Design review of a minibinder against a MaoC-like protein

The binder covered an exposed strand edge and the neighboring helices and loops of its target, a MaoC-like domain-containing protein from Chloroflexota. The minibinder's first strand paired with that edge, while its two helices lay across the adjoining surface. All structures and binding outcomes described here were computed, not measured.

Target sequence: MGNRIEEYELKEISVVITQELINQYAEVSGDHNLIHLDSEFAKSSMFGHIIAHGMLTLSLIDQMMDRKFGNVWHATGVTKCKFRGAAAINDHITGTGVLNKSEELDEHLRLIYNVTVRNTNTDETLIGGTCTIDVPKP

Starting binder: NGRIIEIDFGPDDDDEEEKKFAKEMMALVDEEVAALRKLAASGSSKAKELAKLVSLPVPDISVESTDSDNLKIKIVIR

The two are predicted to dock like this:
């Protein structure tokens, strides 16, 4: 177990949420909801300001997993998560994952990570959950 | 085969502000996923740009279930 923790350790990913990043995501995703793009509209919302798209924020988990596992993540990956907050302009957000357990299957090792996206400016958890991946046995 | 994302928006308790957050956040993500599905169906080069930006290879996004009463979305990416 100790060797697996080191072997399958995840490097965290951080990003600063800027309006430029949000605008880029809106253009490529096609989601132009004004709560992401128009400060006057967002001011009247329950959030009170512009927020990043939820899937953009969640993507830090995918970026972290993709960096470690590549196509194996895309072929077998399962994320189960809950949104607990939204990221605002100038928030510094960080995706992290810690190996919780592993299970031996016939031809694969199943890894289960506890994952989060945290706002390091406010110390809030924005997303919490698990990622599961089936990797070839070593 | 494929990438699965299961999102539970349900509040942890009966707090009215958490209930409002849950419903609003789910509506926003549902709209976002609908845009991603439209992008995938279109064959647009923007799907490739999206994959580079967020590491989501989006050849075929589908939503298997959206349950507004239970505040859950399941996304399958093939």
């Amino acid at each position: 177990m100790g060797n697996r923790i080191e072997e399958y350790e995840l490097k965290e990913i951080s990003v600063v949420i800027t309006q430029e990043l949000i605008n880029q995501y809106a253009e490529v995703s096609g989601d132009h909801n004004l709560i992401h793009l128009d400060s006057e509209f967002a001011k009247s919302s329950m959030f009170g300001h512009i927020i990043a798209h939820g899937m953009l924020t969640l993507s830090l988990i995918d970026q972290m997993m993709d960096r470690k596992f590549g196509n194996v993540w895309h072929a077998t990956g399962v994320t189960k998560c809950k949104f607990r907050g939204a990221a605002a302009i100038n928030d510094h957000i960080t995706g992290t994952g810690v190996l919780n357990k592993s299970e031996e299957l016939d031809e694969h090792l199943r890894l289960i990570y506890n994952v989060t996206v945290r706002n390091t400016n406010t110390d809030e958890t924005l997303i919490g959950g698990t990622c599961t991946i089936d990797v070839p046995k070593p | 085969n494929g990438r699965i994302i299961e999102i539970d928006f349900g509040p942890d308790d009966d707090d009215e502000e958490e209930k409002k957050f849950a419903k609003e956040m789910m509506a926003l993500v549902d709209e976002e996923v609908a845009a991603l599905r439209k992008l995938a169906a279109s064959g647009s080069s923007k799907a490739k740009e999206l994959a580079k930006l967020v590491s989501l290879p989006v050849p075929d996004i589908s939503v298997e279930s959206t349950d507004s009463d239970n505040l859950k979305i399941k996304i399958v990416i093939r």

Each design made replacements in the parent, the best binder up to that point, and was compared with it.

1. Tyrosine in place of Ile7, with phenylalanine in place of Ile75, was predicted to be damaging. Tyr7 kept the target's Cys81 and Phe83 and added Leu58, while Phe75 still met target Met55. Binder Val29 lost its contact with Met55, so the larger rings may have crowded this hydrophobic patch.

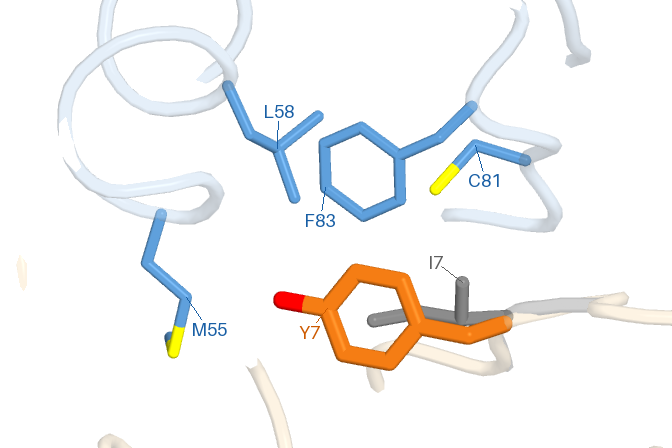
Tyrosine in place of Ile7 near target Met55, Leu58, Cys81 and Phe83, with the old side chain gray, the new one orange and target residues blue. Each close-up shows one of several predicted models, with close polar atoms joined by dashes; only those that persist from model to model count as bonds in the text.

2. Glycine in place of both Asn1 and Ser55 left the prediction essentially unchanged. Position 1 only grazed target Ala75 either way. Gly55 gave up most of serine's packing against target Gln63 and Asp66, perhaps offset by a new hydrogen bond from the backbone of binder Val54 to Gln63.

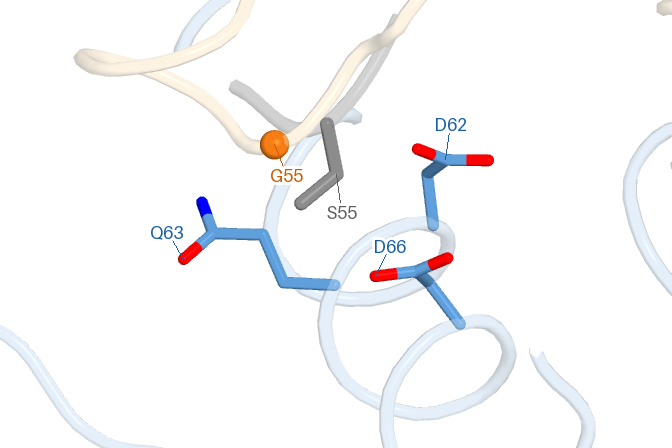
Glycine in place of Ser55, with target Asp62, Gln63 and Asp66.

3. Tyrosine in place of Asp8 and isoleucine in place of Lys20 were predicted to be tolerated. Position 8 paired with target Cys81 through its backbone, which tyrosine could do equally well. Ile20 rested against target Met46, as lysine had.

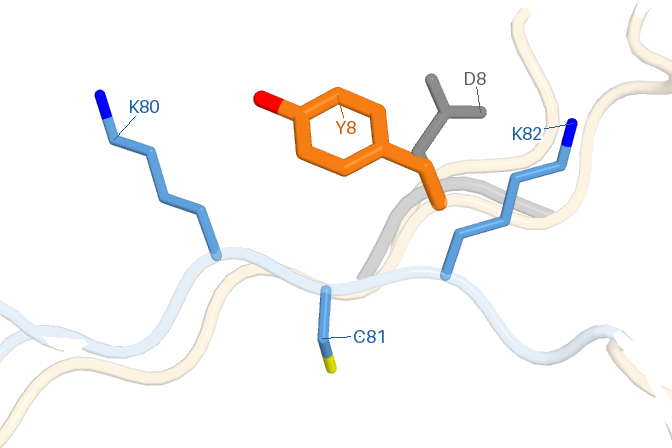
Tyrosine in place of Asp8, with target Lys80, Cys81 and Lys82.

4. With isoleucine in place of Leu28 and threonine in place of Val54, the design came out ahead in the prediction and became the parent. Neither position changed partners: Ile28 lay against target Ile35 and Phe47, and Thr54 against target Tyr25 and Ser59. Elsewhere, binder Leu50 gained target Ser29, and binder Glu32 lost target Tyr25 but formed a backbone hydrogen bond with target Asp31. A subtly better fit was plausible, though neither replacement could be credited alone.

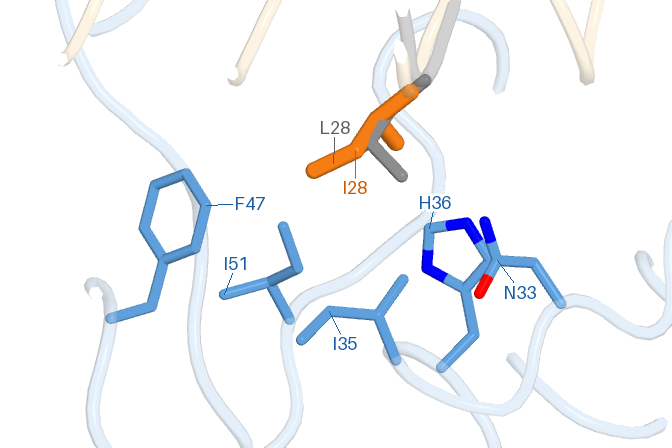
Isoleucine in place of Leu28, with target Asn33, Ile35, His36, Phe47 and Ile51.

5. The predicted effect of histidine in place of Ile5 and isoleucine in place of Lys46 was negative. His5 engaged target Leu58 and Thr79 and hydrogen-bonded to Asp62, all of which isoleucine had only brushed. Ile46 kept target Val28 but lacked lysine's salt bridge and hydrogen bond to target Glu27. Losing that charge pair, or confining a polar ring beside Leu58, may have outweighed the gains.

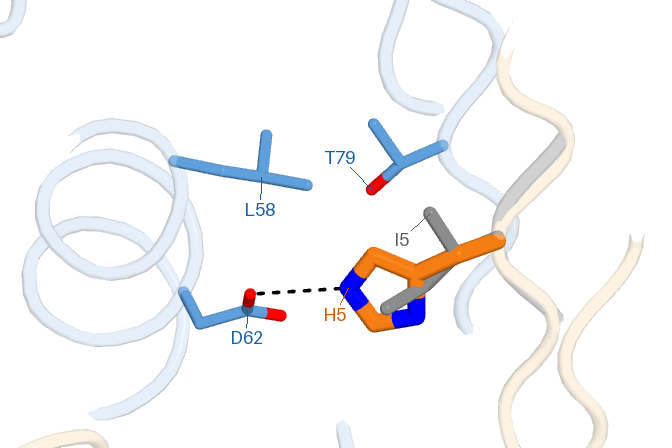
Histidine in place of Ile5, with target Leu58, Asp62 and Thr79.

6. Arginine in place of Ser55, together with alanine in place of Pro57, came out level in the prediction. Arg55 traded serine's hydrogen bond to target Asp66 for a salt bridge, while Ala57 lost proline's contact with target His74. Either the changes cancelled or this loop contributed little.

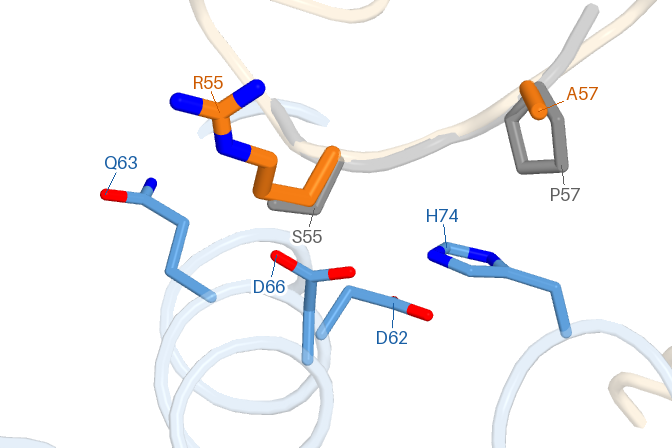
Arginine in place of Ser55 and alanine in place of Pro57, with target Asp62, Gln63, Asp66 and His74.

7. Lysine in place of Glu31 and glutamate in place of Leu53 were expected to hurt. Lys31 removed a like-charge pairing with target Asp31 but formed no salt bridge and lost the hydrogen bond to target Asn33. Glu53 abandoned leucine's packing against target Gln24 and Tyr25, probably because a carboxylate prefers water to an aromatic surface.

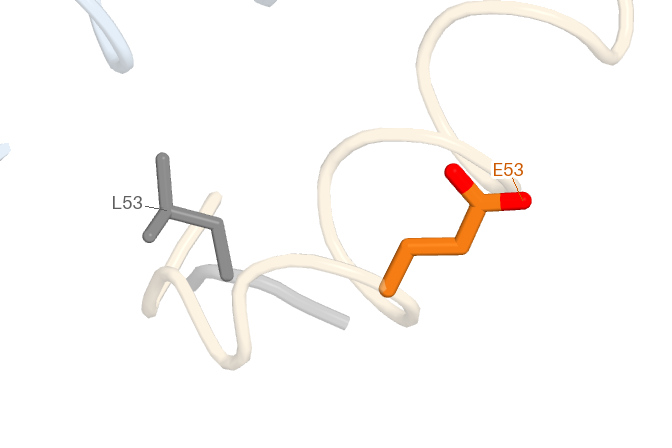
Glutamate in place of Leu53, with the old binder laid onto the new pose and no target residue near enough to draw.

8. Alanine in place of Thr54 and threonine in place of Pro57 made no appreciable predicted difference. Ala54 only skimmed target Tyr25 and Ser59, and Thr57 scarcely reached target His74, suggesting that close packing was dispensable at both positions.

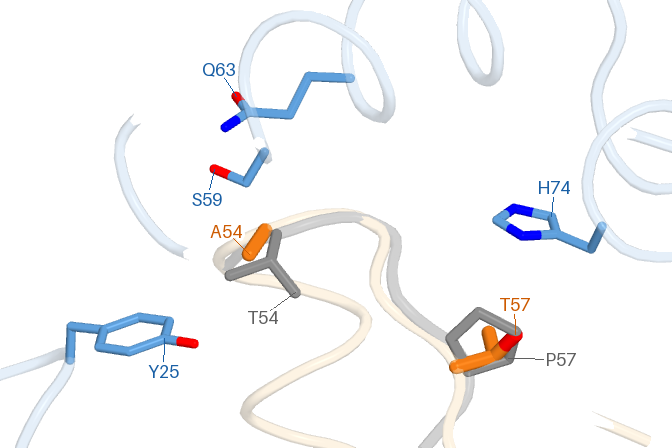
Alanine in place of Thr54 and threonine in place of Pro57, with target Tyr25, Ser59, Gln63 and His74.

9. The design with aspartate in place of Glu6 and glycine in place of Leu53 fell behind in the prediction. Asp6 preserved the backbone pairing with target Thr79 and Cys81 and the packing against Lys80. Gly53 lost target Gln24 and Tyr25, and glycine also tends to destabilize helices. As in design 7, removing leucine was a likely cause, though never tested alone.

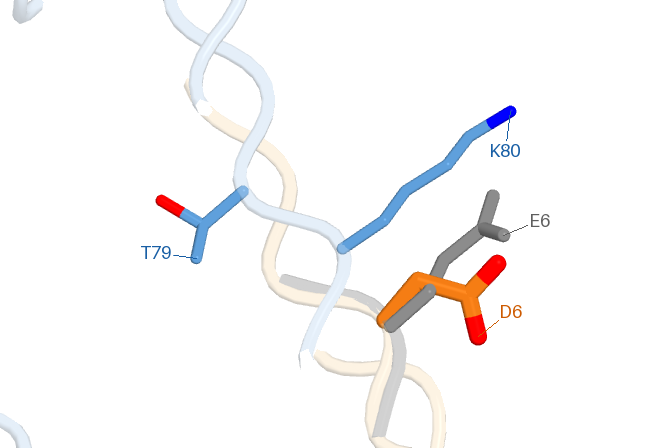
Aspartate in place of Glu6, with target Thr79 and Lys80.

10. Leucine in place of Glu32 and alanine in place of Leu36 were predicted to be severely damaging. Glu32 had packed against target His53 and Met55 and hydrogen-bonded to the backbone of Gly54 and Met55. These began a target helix, where free amide groups suit a carboxylate. Leucine could not supply those bonds and hardly reached the target, while Ala36 also lost Met55. A polar anchor and its neighboring packing seemed to have gone together.

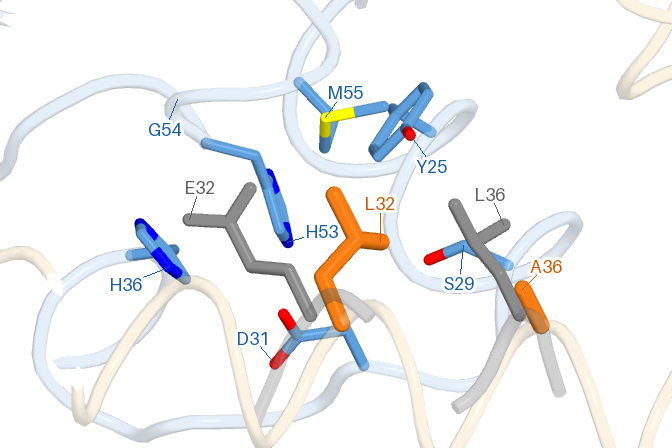
Leucine in place of Glu32 and alanine in place of Leu36, with target Tyr25, Ser29, Asp31, His36, His53, Gly54 and Met55.

11. Glutamate in place of Gly2 and asparagine in place of Pro59 were predicted to be advantageous, and this design became the parent. Glu2 kept glycine's backbone hydrogen bond with target Ala75, and position 59 had no lasting target contact before or after. Binder Leu36 shifted from target Met55 to Ser29, but the contacts did not explain the gain.

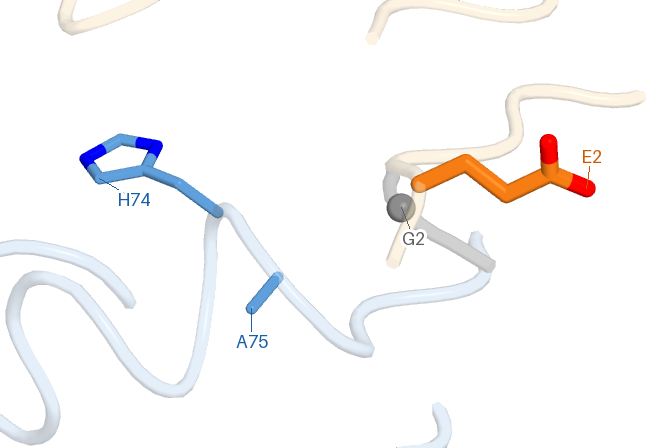
Glutamate in place of Gly2, with target His74 and Ala75.

12. For valine in place of Glu32 and methionine in place of Leu56, the predicted effect was negative. Val32 packed against target Tyr25, Asp31 and Met55, and Met56 kept target Asp62 while adding Met55 and Ser59. The hydrogen bonds to the target's Gly54 and Met55 backbone disappeared again, and extra packing apparently could not make up for them.

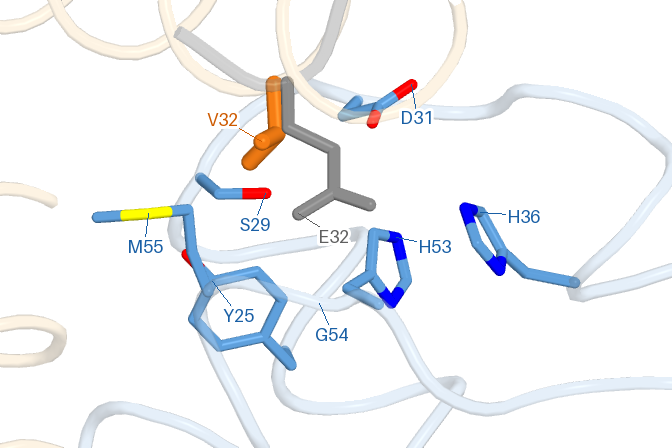
Valine in place of Glu32, with target Tyr25, Ser29, Asp31, His36, His53, Gly54 and Met55.

13. The prediction held steady with leucine in place of Arg3 and valine in place of Ile77. Leu3 lost the salt bridge to target Asp62 and hydrogen bonds to Gly77 and Thr79. It stayed against target Trp73 and Gly77 and gained packing and backbone pairing with His74, which may have compensated. Position 77 had no consistent target contact.

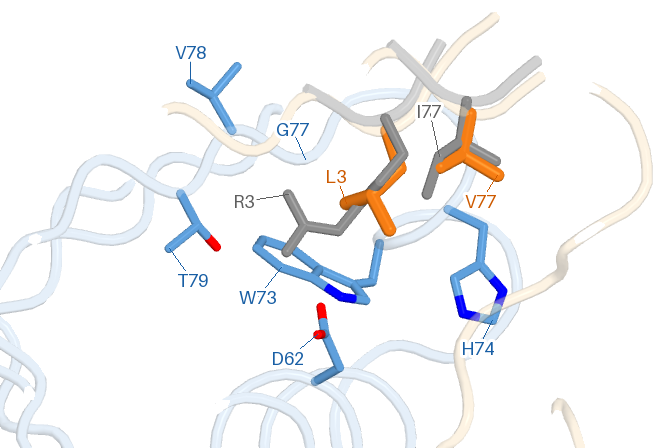
Leucine in place of Arg3 and valine in place of Ile77, with target Asp62, Trp73, His74, Gly77, Val78 and Thr79.

14. Arginine in place of Lys20, with valine in place of Ile77, was expected neither to help nor to hurt. Arg20 lay against target Met46, as lysine and isoleucine had, suggesting that several side chains could supply the necessary carbon surface. Val77 remained clear of the target.

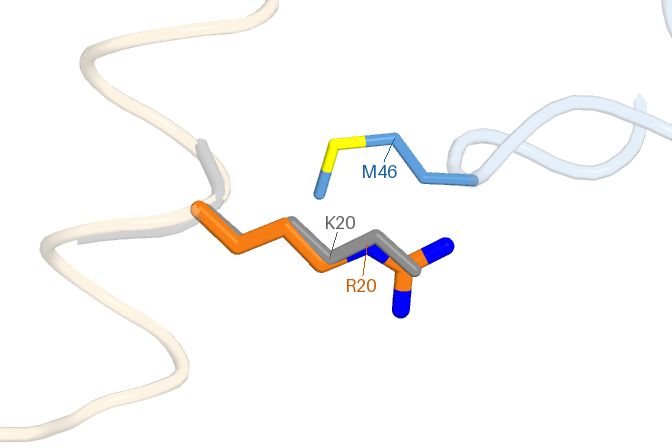
Arginine in place of Lys20, with target Met46.

15. Combining leucine in place of Arg3 with arginine in place of Lys20 was predicted to be tolerated. Leu3 again exchanged arginine's polar bonds for contact with target His74, and Arg20 kept target Met46. The repeat supported the inference that the salt bridge to target Asp62 was replaceable.

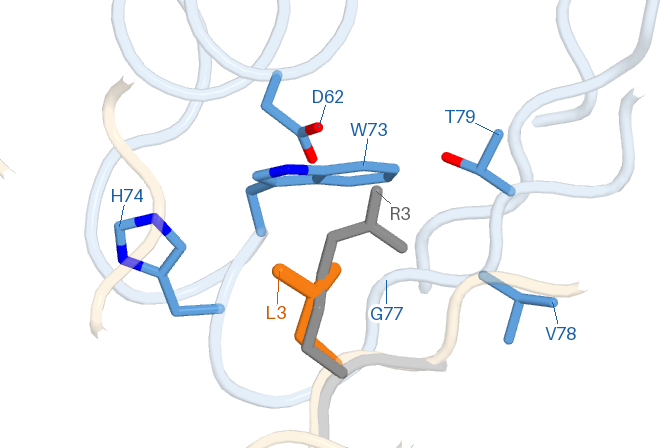
Leucine in place of Arg3, with target Asp62, Trp73, His74, Gly77, Val78 and Thr79.

16. Asparagine in place of Ile75 and valine in place of Ile77 had a neutral predicted effect. Asn75 lost a marginal contact with target Met55, while Val77 now reached target His74. The binder's third strand appeared peripheral to the interface.

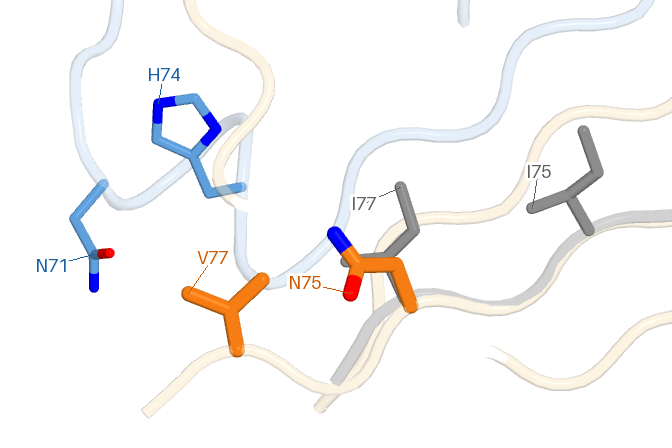
Valine in place of Ile77 and asparagine in place of Ile75 near target Asn71 and His74, with the old binder laid onto the new pose.

Design 11 was the best overall, with a confidently predicted interface. It carried forward Glu2, Ile28, Thr54 and Asn59, and came out ahead of the starting binder in the prediction.

Final binder: NERIIEIDFGPDDDDEEEKKFAKEMMAIVDEEVAALRKLAASGSSKAKELAKLTSLPVNDISVESTDSDNLKIKIVIR

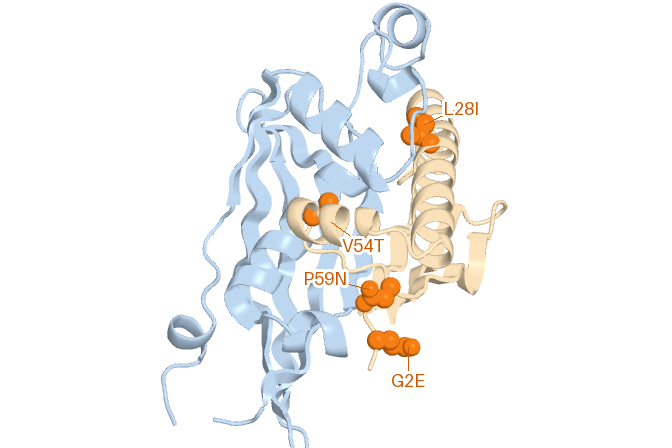
The final complex, with the target pale blue, the binder pale orange and side chains that differ from the start as orange spheres.

The predictions favored keeping binder Glu32 against the backbone of target Gly54 and Met55, despite nearby target Asp31. They also favored a hydrophobic side chain such as leucine at binder position 53, over target Tyr25, and more tentatively binder Lys46 opposite target Glu27. Because replacements came in pairs, these assignments remained inferences.

The modelled interface also rested on backbone pairing from binder positions 2, 4, 6 and 8 along target Ala75 to Cys81. Hydrophobic binder residues Ile7, Phe9, Phe21, Met25, Ile28 and Val29 covered the patch formed by target Ile35, Phe47, Met55 and Phe83, though most were never varied. Binder positions 3, 8, 20, 55, 57 and 77 accepted the alternatives tried. The predictions argued against nonpolar side chains at binder position 32, glutamate or glycine at 53, and aromatic rings at 7 and 75 together.